User: The target is phenylalanine--tRNA ligase from Gualtarvirus.

Target sequence: MASGDFSVINTNLIISALDYYKDNFKPLSVPTYITEKHNRKTAGNHKLLKHDNLTYVGSAEQSFIQMYEEGLLKDGAYCAITPCHRDEVLDETHLEVFLKLELIIIGKNETDYVLGEALRFFSQECGNSFMSIEPSGNRNDEMDIIINGIEVGSYGSDIMSDGKIYTYGTGLAEPRFSYAITKGN

Starting minibinder: MKRKFKFLIRVVKLLIDYVENPDKGNVKLPSGKPFKNYADAVMSFLGYVSRFVSEVDDDELDEEEKELREELKETAEELKKLVEKVIEKRKKRR

All structures and binding effects discussed here are computed, and none has been measured.

The first step is L14T+Y38F. Binder L14 only grazes target D112 and G116, and binder Y38 grazes target S123 and M131. What happens?

Model: The variant scores far above the start and becomes the parent. T14 hydrogen-bonds to target D112, and F38 rests against target L119. A hydroxyl plausibly suits the acidic D112, while a ring without one suits the greasy L119, but the two swaps share the credit.

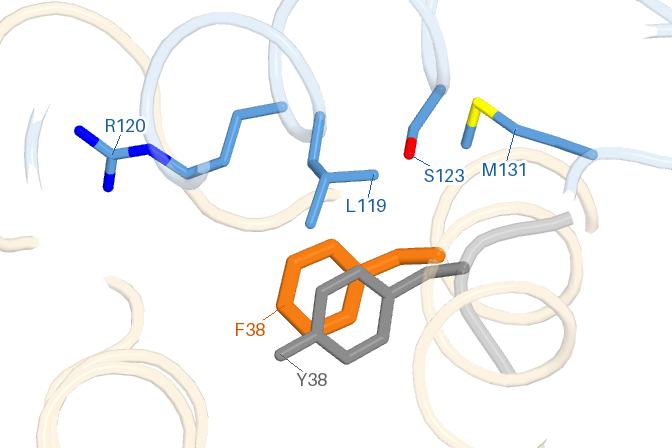
Y38F near target L119, R120, S123 and M131, with the old side chain gray, the new one orange and target residues blue. The close-ups each come from a single predicted structure, whose polar contacts are dashed; only those that persist from model to model count as bonds in the text.

User: How about N26Y+F38V+S44N? Binder N26 hydrogen-bonds to target N24 and the Y20 backbone, F38 meets target L119, and S44 touches target S132 and bonds to the I133 backbone.

Model: This is predicted to be very damaging, so the parent stays. Y26 lies against target N24 and Y113, V38 still reaches L119, and N44 touches F130 and S132. The hydrogen bonds from binder positions 26 and 44 are gone, which may explain the drop.

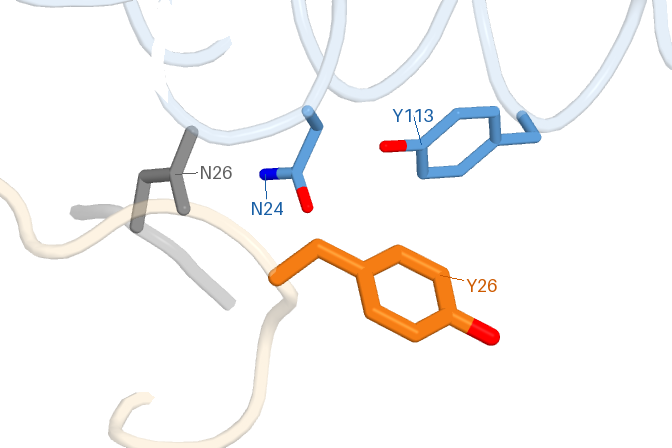
N26Y beside target N24 and Y113, with the old binder overlaid on the new pose.

User: And K4Y+L15Q? Binder K4 just brushes target D141, and L15 brushes target L119.

Model: It comes out far behind in the prediction. The binder shifts, leaving Y4 faintly touching target P135 and M143, and Q15 faintly touching L119. Such thin contacts explain little, though a polar glutamine may disturb the binder's own packing.

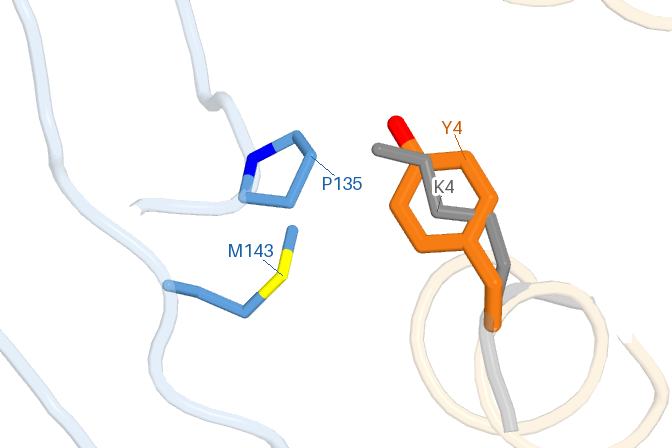
K4Y near target P135 and M143, with the old binder overlaid on the new pose.

User: What of R10N+K24D? Binder R10 forms a salt bridge with target D112 and bonds to the N109 backbone. Binder K24 has a backbone hydrogen bond with target R120.

Model: The pair scores far below the parent. N10 hardly reaches target D112, and D24 has no lasting contact. Both swaps remove positive charge near an acidic stretch of the target, and the lost salt bridge is a likely contributor.

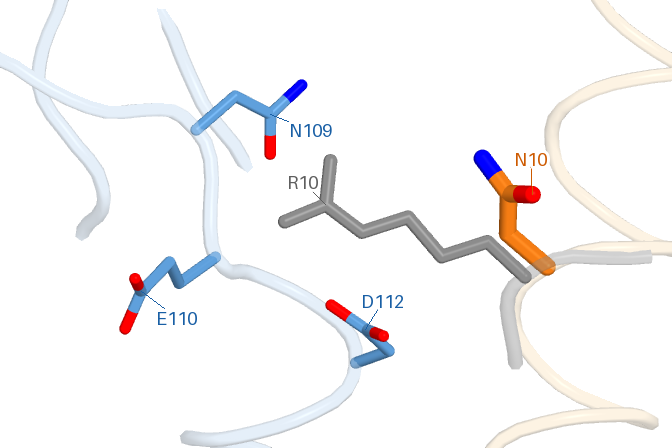
R10N with target N109, E110 and D112.

User: Next is K4I+K24A, replacing the binder lysines that skim target D141 and bond to target R120.

Model: The predicted damage is large. The variant has no reliable placement on the target, so its contacts cannot be read. Losing positive charge could matter again, but that is a guess.

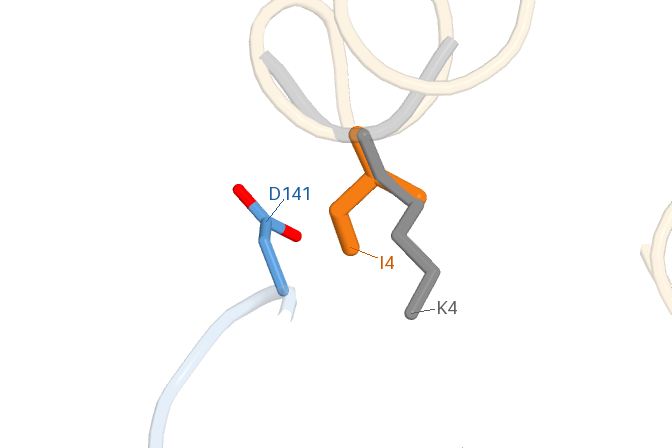
K4I near target D141, with the variant overlaid on the earlier design's pose.

User: What does Y18V+P34A do? Binder Y18 lies against target G116 and R120 and hydrogen-bonds to E117 and the Y113 backbone. Binder P34 touches target Q124.

Model: It comes out behind the parent in the prediction. V18 keeps only target R120, and A34 scarcely meets S123 and Q124. Both side chains shrink and give up contact, so the cost could lie with either.

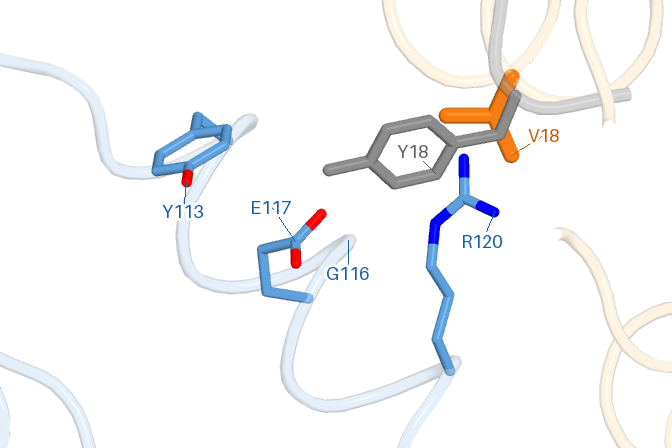
Y18V with target Y113, G116, E117 and R120.

User: And P34K+F38H, where the binder's proline touches target Q124 and its phenylalanine touches target L119?

Model: That variant scores far below the parent. K34 gains a hydrogen bond to the target Q124 backbone and H38 remains against L119, but binder K33 loses target G127 and N128. A polar ring is probably a poor partner for leucine, and the new bond does not compensate.

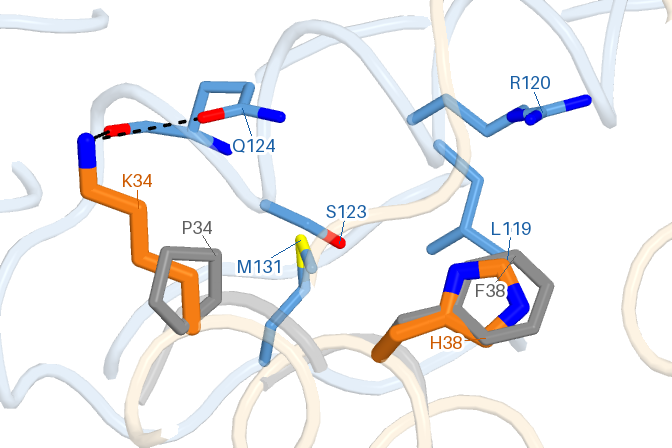
F38H and P34K with target L119, R120, S123, Q124 and M131.

User: How does F7M+F45Y fare? Binder F7 sits against target T111, D141 and M143, and F45 against target I133 and M143.

Model: It is predicted to be damaging. M7 touches target T111 and D112 but gives up D141 and M143, while Y45 keeps the same partners. Less cover for M143, or a hydroxyl added to a nonpolar patch, could account for it.

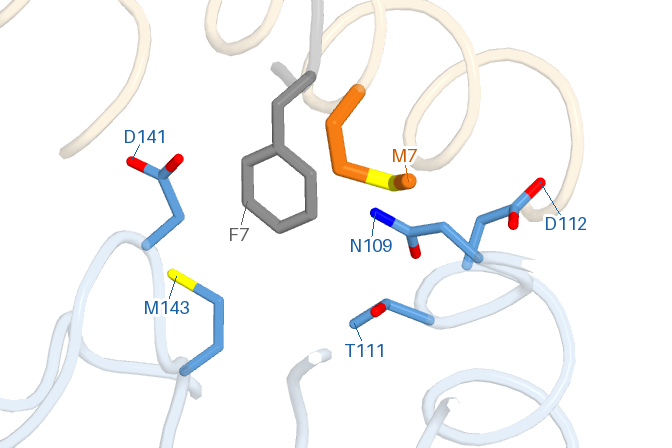
F7M with target N109, T111, D112, D141 and M143.

User: Now Y18D+K33H. Binder Y18 spans target Y113, G116, E117 and R120, and K33 leans on target G127 and N128.

Model: The parent stays, as the variant scores below it. D18 makes a salt bridge with target R120 but leaves Y113, G116 and E117, and H33 hydrogen-bonds to N128 and the G127 backbone. These exposed polar bonds may gain little over bonds to water, and an acid near E117 may be unwelcome.

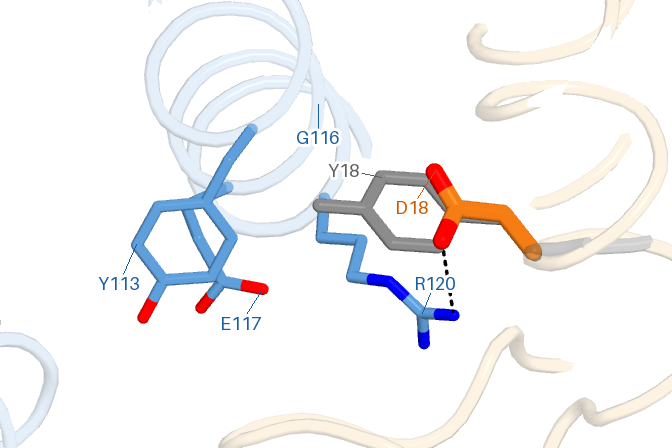
Y18D with target Y113, G116, E117 and R120.

User: What about V11L+P30R+P34I? Binder V11 touches target D112, P30 skims target Q124, and P34 rests against that same glutamine.

Model: This is predicted to be advantageous, and all three swaps enter the new parent. L11 extends to target L115 as well as D112, and I34 covers S123 and Q124. R30 finds no stable partner. Added nonpolar contact at binder positions 11 and 34 is the likeliest reason, though neither is tested alone.

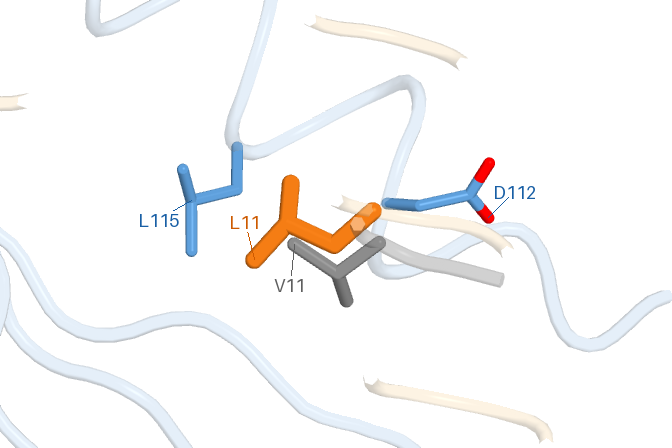
V11L with target D112 and L115.

User: On that parent, what does F38P+D40E do? Binder F38 meets target L119 and has a backbone bond with S123. Binder D40 lies against target F130.

Model: It falls far behind in the prediction. The binder moves: P38 still touches target L119, but E40 only skims F130 and M131, and binder L11 loses target L115. Proline lacks a backbone NH and may distort the binder's second helix.

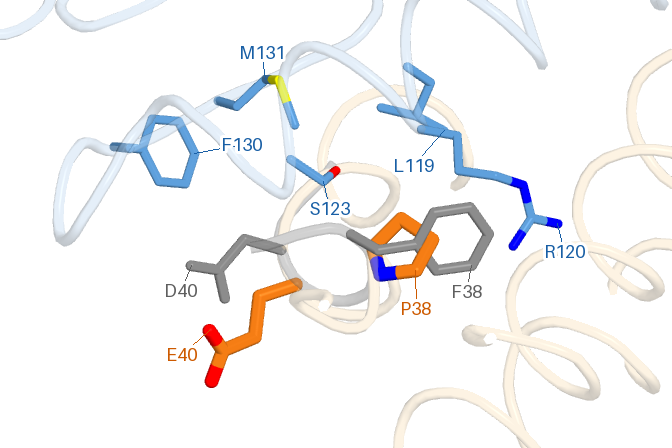
F38P and D40E with target L119, R120, S123, F130 and M131.

User: And F38L+A41Q? Binder F38 contacts target L119 and S123. Binder A41 nestles against target M131, S132 and I133, with a backbone-to-backbone hydrogen bond to M131.

Model: The variant scores far below the parent, and the prediction cannot place it with confidence. With the backbones so close, there may be no room for glutamine at binder position 41. Losing the ring at 38 could also contribute.

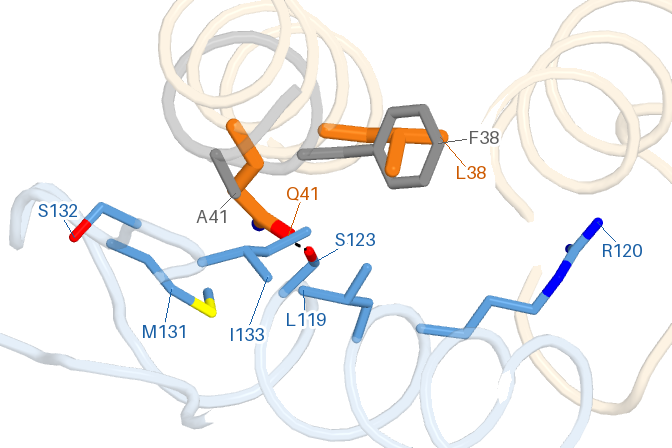
A41Q and F38L with target L119, R120, S123, M131, S132 and I133.

User: What happens with L15E+F38T? Both binder residues face target L119, L15 lightly and F38 more fully.

Model: This is predicted to be severely damaging, with no dependable bound arrangement. Putting a charge and a small polar group beside target L119 plausibly spoils a hydrophobic patch.

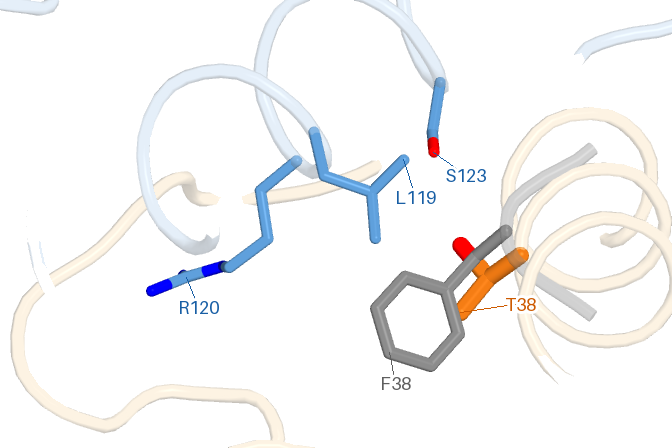
F38T near target L119, R120 and S123, with the variant overlaid on the earlier design's pose.

User: How about R10E+L11I+A41L? Binder R10 pairs with target D112, L11 touches target D112 and L115, and A41 fits against target M131 to I133.

Model: It comes out far behind, and its predicted position is too uncertain to give contacts. E10 would be expected to repel target D112, and L41 could crowd the target strand. The effect of I11 cannot be separated from these.

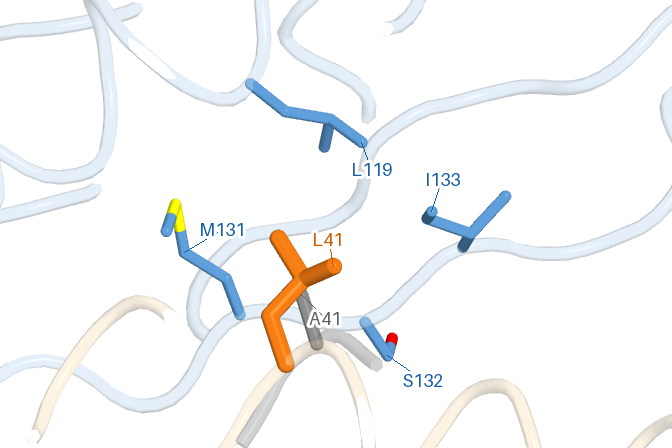
A41L with target L119, M131, S132 and I133.

User: And Y18V+R93A? Binder Y18 now touches target G116 and R120 and bonds to E117. R93, in the binder's third helix, has no regular contact with the target.

Model: The pair scores above the parent and is carried forward. V18 touches only target R120, and A93 stays off the interface. Binder N21 and P22 gain backbone hydrogen bonds with target R120, while K24 loses its own, and T14 regains close contact with target D112. The smaller valine may let the binder loop settle differently. Yet Y18V came out behind alongside P34A on an earlier parent, so its value seems to depend on context, and R93A may play a part.

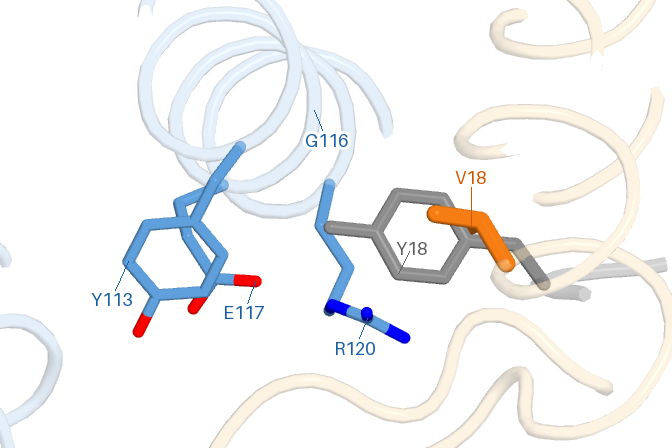
Y18V with target Y113, G116, E117 and R120.

User: Which design is best overall?

Model: That latest one, which scores far above the start and has a confidently predicted interface. It carries V11L+L14T+Y18V+P30R+P34I+Y38F+R93A.

Final sequence: MKRKFKFLIRLVKTLIDVVENPDKGNVKLRSGKIFKNFADAVMSFLGYVSRFVSEVDDDELDEEEKELREELKETAEELKKLVEKVIEKRKKAR

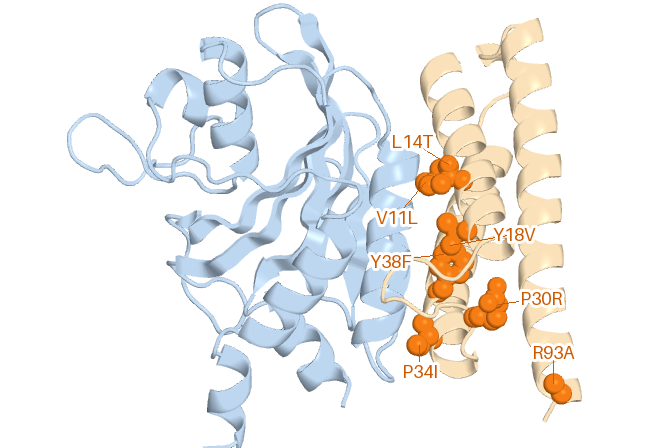
The whole final complex, with the target pale blue, the binder pale orange and side chains that differ from the start as orange spheres.

User: What does this target want from a binder?

Model: Every step combines swaps, so each preference is an inference. On the binder's first helix, the predictions favor positive R10 and hydrogen-bonding T14 facing target D112, with L11 reaching target L115 and aromatic F7 covering target M143. Valine serves at binder position 18, given the other swaps, and the following loop holds target R120 and Q124 through backbone bonds, with K24 pairing with target E117.

On the second helix, they favor nonpolar I34 against target S123 and Q124, and F38 against target L119, since every variant replacing that phenylalanine scores far below its parent. Polar N37 bonds to the target backbone at S123 and G127, though no step tests it. Small A41 and S44 fit along the target strand from M131 to I133, with F45 against target I133 and M143.

The predictions argue against removing positive charge at binder positions 4, 10 and 24, placing polar groups at 15 or 38 beside target L119, putting proline at 38, or adding bulk at 41.